Substitutions in a nanobody against formylmethanofuran dehydrogenase

The starting design is a 117-residue nanobody (VHH) modelled against formylmethanofuran dehydrogenase from an unclassified Candidatus Bathyarchaeota, or possibly one domain of that protein. All structures and binding effects here are computed, not measured.

Target sequence: MIVHGDVGNEAGCYMRGGTIKIHGDAGEFAGIHMQGGEILIMGNSHGRPGASMVKGKIAICGHVSSVLPTFTIEDLREKVKICGERIEGQFYLFEGDHAEGGSGRLYISRDRNPQLRSYERYL

Starting nanobody: EVQLVESGGGLVQPGGSLTLSCAASGFSISGADVAWYRQAPGKKRELVAFIYDGGSTKYMDSVKGRFTISRDNAKNSVYLQMNSLRAEDTAVYYCAAEDLRRGHASWGQGTLVTVSS

Predicted structure:
């Protein structure tokens, strides 16, 4: 699935598989309750991406309004493979949602999110 | 400007109790979800307990019935009551709270809990 513009809140809610590529921005709760699949947001995202996710992959290439405390930083990557694409650039890798025992992967652009640099001390 | 400070860690015998505190300054935890994590030497950080803004709680299985998370929004603080402590609870304990104004979780520096005879 490809969205050429923006989407609202809860993009990919309860997603179990497949891919969603969003060329624009996303609202709050992208990937909420996600159980699998891949969501690529080329633009910015509002807060709390991946809330209640169990599995799957989300990549945000722009600015994110918040990251939940139930996600932990796991790595800093030099690229992301998502939705059949290779996206170059530094991305923080977060794992969560730990409140659900989840092992979902949340990638967030490092350069677009200077407010997240405090997480680097935990790598 | 923004800080979370954990306190209450120390050396305790098996079967003992400790209360950990997490005090926030520079932002409000009112309306925020808050988590306690721990990290034992050589191990991955793991979520121990979580409290939603509305007061609902979740615990990892190995601490259920022994640990209690609570919040006091008026004191801008969260607590972890740890009872019936075991050697495997030895870890650095961290709190993490939503910072609704900055858009990311704030994390403390941690407080060491050692359970040893």
């Amino acid at each position: 699935m490809i969205v050429h513009g923006d989407v609202g809140n809860e993009a990919g809610c309860y997603m179990r598989g497949g891919t969603i590529k969003i060329h624009g921005d996303a609202g709050e709760f992208a990937g909420i309750h996600m159980q699998g699949g891949e969501i690529l947001i080329m633009g910015n995202s509002h807060g709390r991406p991946g809330a209640s996710m169990v599995k799957g992959k989300i990549a945000i290439c722009g600015h994110v309004s918040s990251v939940l405390p139930t996600f932990t930083i796991e790595d800093l990557r030099e690229k992301v493979k998502i939705c059949g694409e290779r996206i170059e650039g530094q991305f923080y890798l977060f794992e969560g949602d730990h409140a659900e025992g989840g092992s979902g992967r949340l990638y967030i652009s490092r350069d677009r999110n200077p407010q997240l640099r405090s997480y680097e001390r935990y790598l | 400007e923004v800080q979370l400070v954990e306190s209450g860690g120390g050396l305790v015998q098996p079967g003992g109790s400790l209360t950990l505190s997490c005090a926030a300054s520079g932002f409000s935890i009112s309306g925020a979800d808050v988590a306690w994590y721990r990290q034992a030497p050589g191990k991955k950080r793991e979520l121990v307990a979580f409290i939603y803004d509305g007061g609902s709680t979740k615990y990892m299985d190995s601490v259920k019935g022994r640990f209690t998370i609570s919040r006091d929004n008026a004191k801008n603080s969260v607590y972890l009551q740890m009872n019936s402590l075991r050697a495997e609870d030895t870890a650095v304990y961290y709190c993490a709270a939503e910072d609704l104004r900055r858009g990311h979780a704030s994390w403390g520096q941690g407080t060491l809990v050692t359970v040893s005879s």

Numbering runs sequentially along each chain and follows no antibody scheme. The nanobody uses its framework as well as its CDR loops to cover a target loop around Pro69. From CDR3, Glu98 forms a salt bridge with target Arg48, Gly103 pairs its backbone with target Ser66 and Val67, and Ala105 rests on target Pro69. Binder Tyr37 hydrogen-bonds to that proline's backbone, Phe50 lies against target Thr70 and Ala99, and Trp107 meets the target helix at Tyr119 and Tyr122. Binder Lys44 and Lys58 form salt bridges with target Glu74 and Glu100, respectively.

Each candidate alters the nanobody and is compared with the working design, meaning the best one so far.

1. With Phe50 to His and His104 to Lys applied, predicted binding is about maintained. The smaller ring at 50 keeps target Thr70 but loses Ala99. Lys104 leaves target Gln115 and Leu116 to hydrogen-bond with Ser118 and lie against Tyr119. The gains and losses may cancel, and the starting sequence remains the working design.

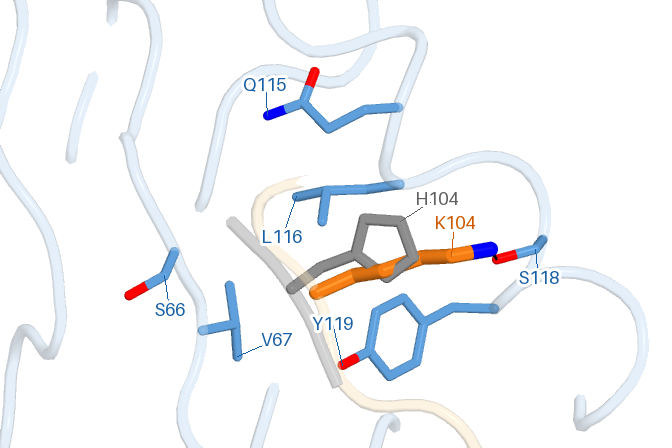
His104 to Lys near target Gln115, Leu116, Ser118 and Tyr119, with the old side chain gray, the new one orange and target residues blue. In every panel, a dashed line is a polar contact in that particular model; some don't hold up in repeat predictions, and the text doesn't count them.

2. Changing Glu98 to Trp and Gly103 to Thr compromises predicted affinity. The candidate cannot be placed reliably on the target, so its new contacts are unknown. Trp cannot make the glutamate's salt bridge to target Arg48, and a branched threonine may disturb the backbone pairing that glycine allows. Either could be responsible.

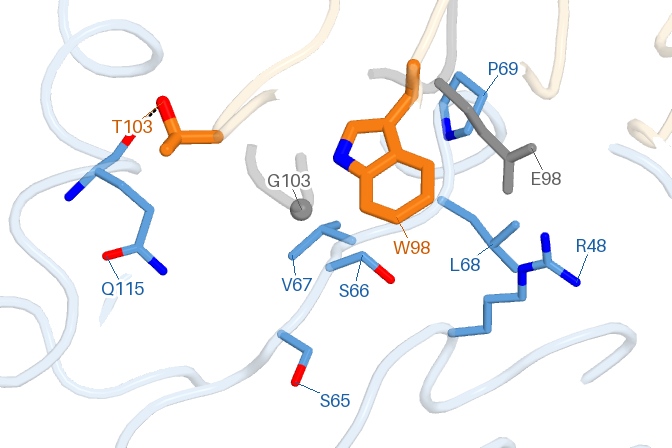
Glu98 to Trp and Gly103 to Thr beside target Arg48, Ser66, Val67 and Pro69.

3. Taken together, Asp33 to Asn and Glu98 to Leu appear to disfavor binding in the model. Again, no trustworthy arrangement emerges. Asp33, in CDR1, only grazes target Pro69 beforehand, but removing both acids plausibly leaves target Arg48 short of a negatively charged partner.

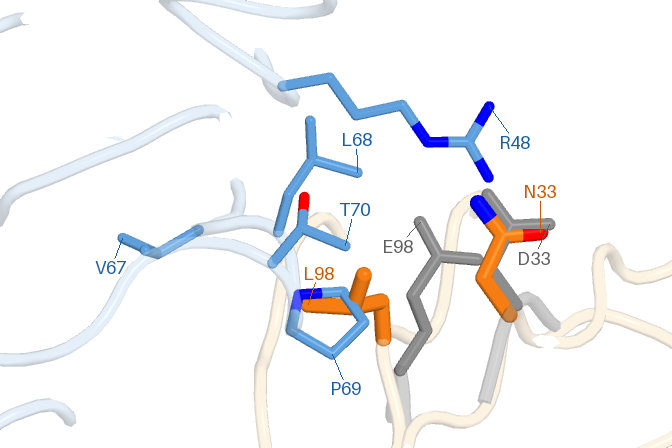
Asp33 to Asn and Glu98 to Leu, overlaid on the earlier design's pose near target Arg48 and Pro69.

4. Under Arg101 to Val and Ala105 to Asn, computed binding is improved. Asn105 stays on target Pro69 and hydrogen-bonds to Tyr119, while adding a bond to the target's Val67 backbone. A short amide suits an exposed loop backbone well. Binder Asp33 also gains a salt bridge with target Arg48. Position 101 has no lasting contact either way, so Asn105 is the likelier contributor, although it is not isolated. Both substitutions enter the working design.

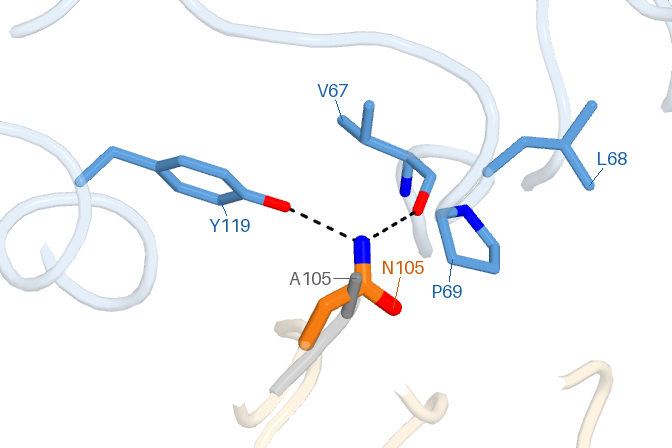
Ala105 to Asn among target Val67, Leu68, Pro69 and Tyr119.

5. Gly31 to Ile with Tyr52 to Arg is a large step backward in predicted binding. The original residues, in CDR1 and CDR2, only brush target Arg48 and Ser52, respectively, and the candidate has no dependable pose, so contacts do not explain the loss. Added bulk and positive charge near target Arg48 are possible causes.

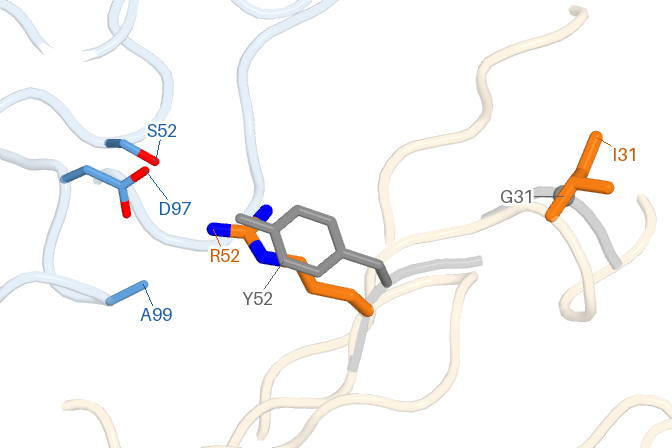
Gly31 to Ile and Tyr52 to Arg, with target Ser52, Asp97 and Ala99.

6. With Ser30 to Arg and Glu98 to Trp applied, binding is expected to be enhanced. Trp98 gives up the salt bridge and spreads its ring over target Ser66, Val67 and Leu116, while Arg30 in CDR1 makes no consistent contact. The same tryptophan accompanies a loss in candidate 2. Here, though, binder Gly103 is intact and Asp33 already pairs with target Arg48, which may make the glutamate dispensable. Both substitutions are carried forward.

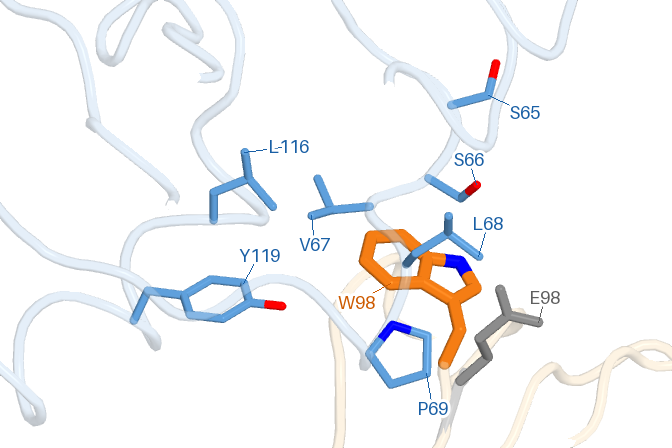
Glu98 to Trp beside target Ser66, Val67, Pro69 and Leu116.

7. Changing Phe50 to His and Trp98 to Asn lowers modelled affinity. His50 retains target Thr70 but lets go of Leu68 and Pro69. Asn98 trades the tryptophan's broad contact for a hydrogen bond to the target's Val67 backbone. That bond probably cannot repay the nonpolar coverage lost at the two sites, and the working design stands.

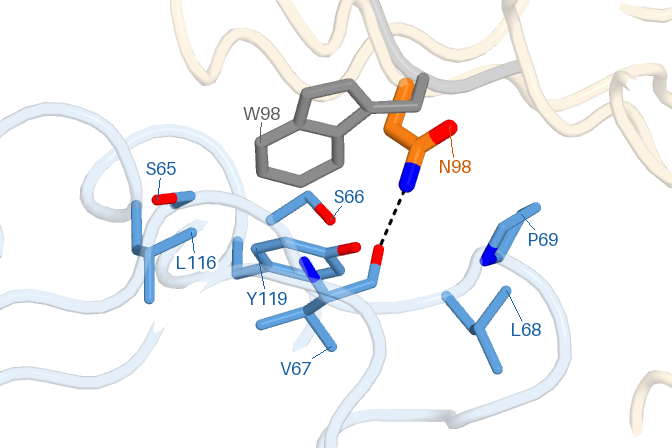
Trp98 to Asn beside target Ser66, Val67 and Leu116.

8. As a pair, Tyr52 to Ala and Asn105 to Tyr are predicted to disfavor binding. Tyr52 has by now settled against target Arg48, and alanine loses that contact. Tyr105 lies against target Pro69, Tyr119 and Tyr122 but lacks the asparagine's hydrogen bonds. The extra aromatic contact seems insufficient to offset these losses.

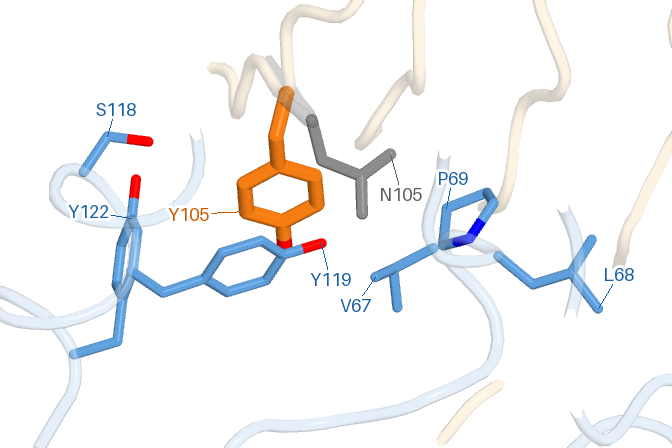
Asn105 to Tyr among target Val67, Pro69, Tyr119 and Tyr122.

9. Under Trp98 to Leu and Arg102 to Thr, predicted binding is improved. Leu98 fits against target Arg48, Ser66 and Pro69, while binder Leu100 gains contact with that arginine and Tyr37 with the proline. A compact hydrophobe may suit the proline ring and the arginine's aliphatic stem better than a broad indole does. Thr102 gives up only a glancing touch on target Gln115, though removing a positive charge could also matter. Both substitutions join the working design.

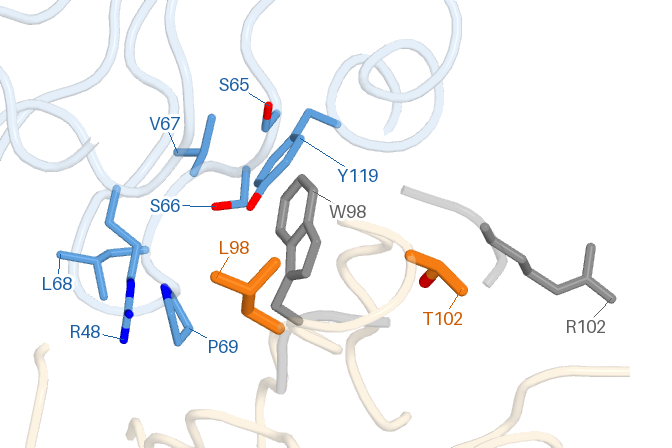
Trp98 to Leu and Arg102 to Thr, with target Arg48, Ser66 and Pro69.

10. Asp33 to Trp with Leu100 to Asn is a major setback for computed binding. Trp33 covers target Arg48, Leu68 and Pro69 but cannot form the aspartate's salt bridge. Asn100 loses the leucine's hold on the same arginine, and binder Asp53 loses its salt bridge there too. Covering a charge while removing its partners is a likely source of the penalty.

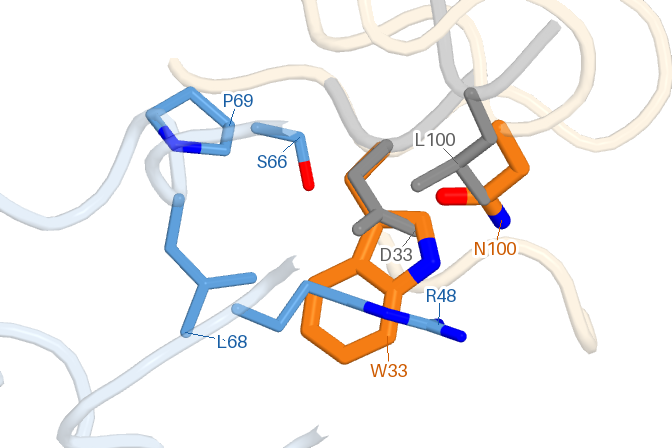
Asp33 to Trp and Leu100 to Asn around target Arg48, Leu68 and Pro69.

11. With Gly103 to Leu and Asn105 to Phe applied, predicted binding is sharply reduced. Leu103 reaches target Ser65, Ser66 and Gln115. Phe105 meets target Pro69, Tyr119 and Tyr122, and its backbone bonds to Ser118. However, the asparagine's hydrogen bonds disappear, and binder Leu98 and Leu100 come away from target Pro69 and Arg48, respectively. The bulkier residues may shift CDR3 out of a better fit.

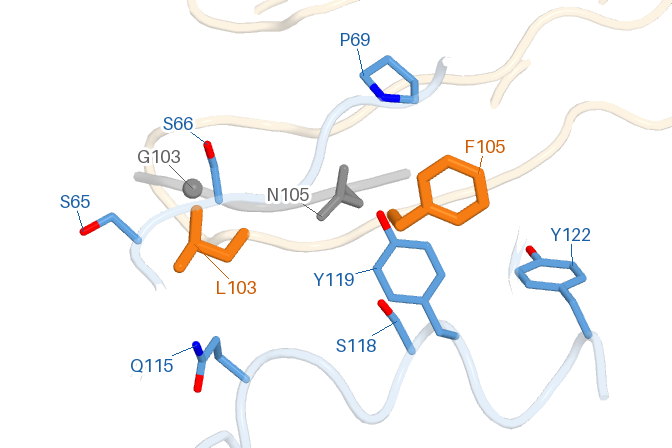
Gly103 to Leu and Asn105 to Phe near target Ser65, Ser66, Pro69 and Tyr119.

12. Changing Phe50 to Lys and Gly103 to Gln severely compromises expected affinity. No reliable complex is obtained, so the explanation is tentative. Lysine puts a charge where the phenyl ring covers target Pro69 and Thr70, and glutamine adds a side chain where glycine skims target Ser65 and Ser66.

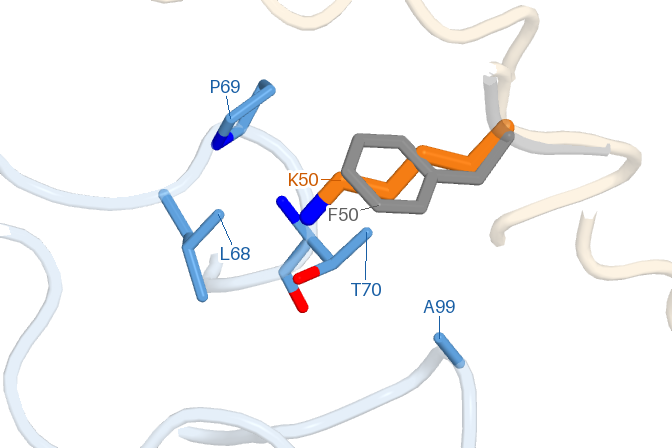
Phe50 to Lys, overlaid on the earlier design's pose near target Pro69, Thr70 and Ala99.

13. Taken together, Leu98 to Glu and Leu100 to Val appear to weaken modelled binding. Val100 still touches target Arg48, but the restored Glu98 does not recover its original salt bridge. It instead contacts target Val67 and hydrogen-bonds to Tyr119, while binder Asn105 loses its bonds to both. The glutamate may be competing for the asparagine's partners.

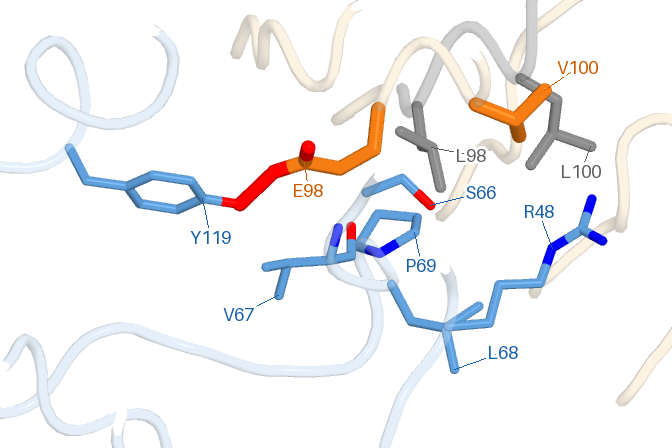
Leu98 to Glu and Leu100 to Val near target Arg48, Val67 and Tyr119.

14. Under Asp33 to Glu and Asn105 to Ser, predicted binding is impaired. Glu33 keeps the salt bridge to target Arg48, but binder Asp53 loses its own. Ser105 keeps the hydrogen bond to the target's Val67 backbone but not the one to Tyr119. Both changes are conservative, which suggests that side-chain length matters at one or both sites.

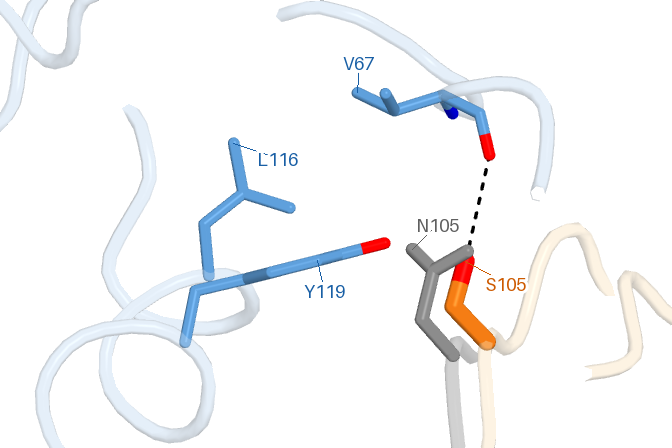
Asn105 to Ser beside target Val67, Leu116 and Tyr119.

15. Ala35 to Tyr with Lys58 to Trp is a large step backward in computed binding. Trp58 stays on target Ala99 and bonds to its backbone, but forfeits the salt bridge to Glu100. Tyr35 touches target Pro69 as alanine does, yet binder Asp33 and Tyr37 no longer rest against that proline. Crowding and the lost charge pair could both contribute.

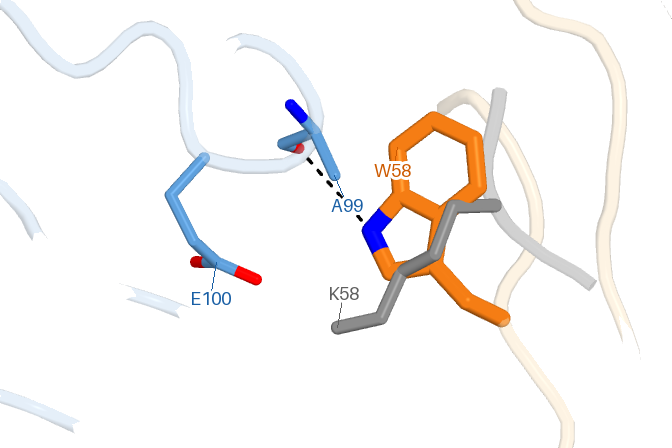
Lys58 to Trp beside target Ala99 and Glu100.

16. With Phe50 to Arg and Leu98 to Lys applied, binding is predicted to be greatly reduced. The candidate has no convincing placement on the target. Both original residues offer nonpolar surface to target Pro69, so charged replacements would probably be costly to bury, and Lys98 may also repel target Arg48. Neither is kept.

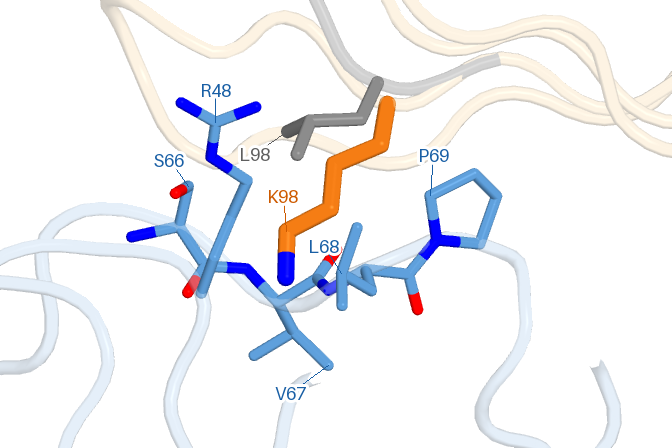
Leu98 to Lys, overlaid on the earlier design's pose near target Arg48, Ser66 and Pro69.

The best design overall is candidate 9, which is predicted to bind far better than the start and has a confidently modelled interface. Its net changes are Ser30 to Arg, Glu98 to Leu, Arg101 to Val, Arg102 to Thr and Ala105 to Asn.

Final nanobody: EVQLVESGGGLVQPGGSLTLSCAASGFSIRGADVAWYRQAPGKKRELVAFIYDGGSTKYMDSVKGRFTISRDNAKNSVYLQMNSLRAEDTAVYYCAALDLVTGHNSWGQGTLVTVSS

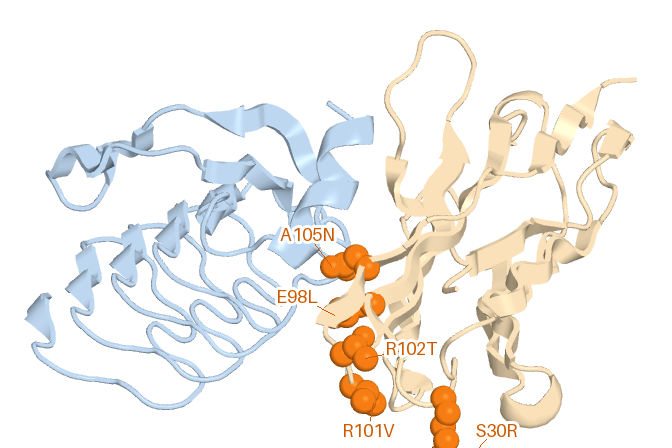
The final complex, with the target pale blue, the binder pale orange and side chains that differ from the start as orange spheres.

Because substitutions come in pairs, the preferences of single positions are inferences. The predictions favor close, largely nonpolar cover over target Pro69 and Thr70, supplied by a small Ala35, aromatic Tyr37 and Phe50, and aliphatic Leu47 and Leu98. Around target Arg48, they favor short acids at binder positions 33 and 53, with leucines at 98 and 100 alongside. A hydrophobe at 98 accompanies gains only when Asp33, Gly103 and Asn105 are also present.

At binder position 105, the predictions favor asparagine, which links the target's Val67 backbone to Tyr119. The favored design also retains Lys44 and Lys58 opposite target Glu74 and Glu100, and Trp107 against target Tyr122, although positions 44 and 107 are never varied. The predictions argue against positive charge at 50 or 98, large rings at 33, 35, 58 or 105, and replacing Gly103. Added contact from a bigger side chain tends to be a poor trade here when it displaces the neighbours already holding target Arg48 and Pro69.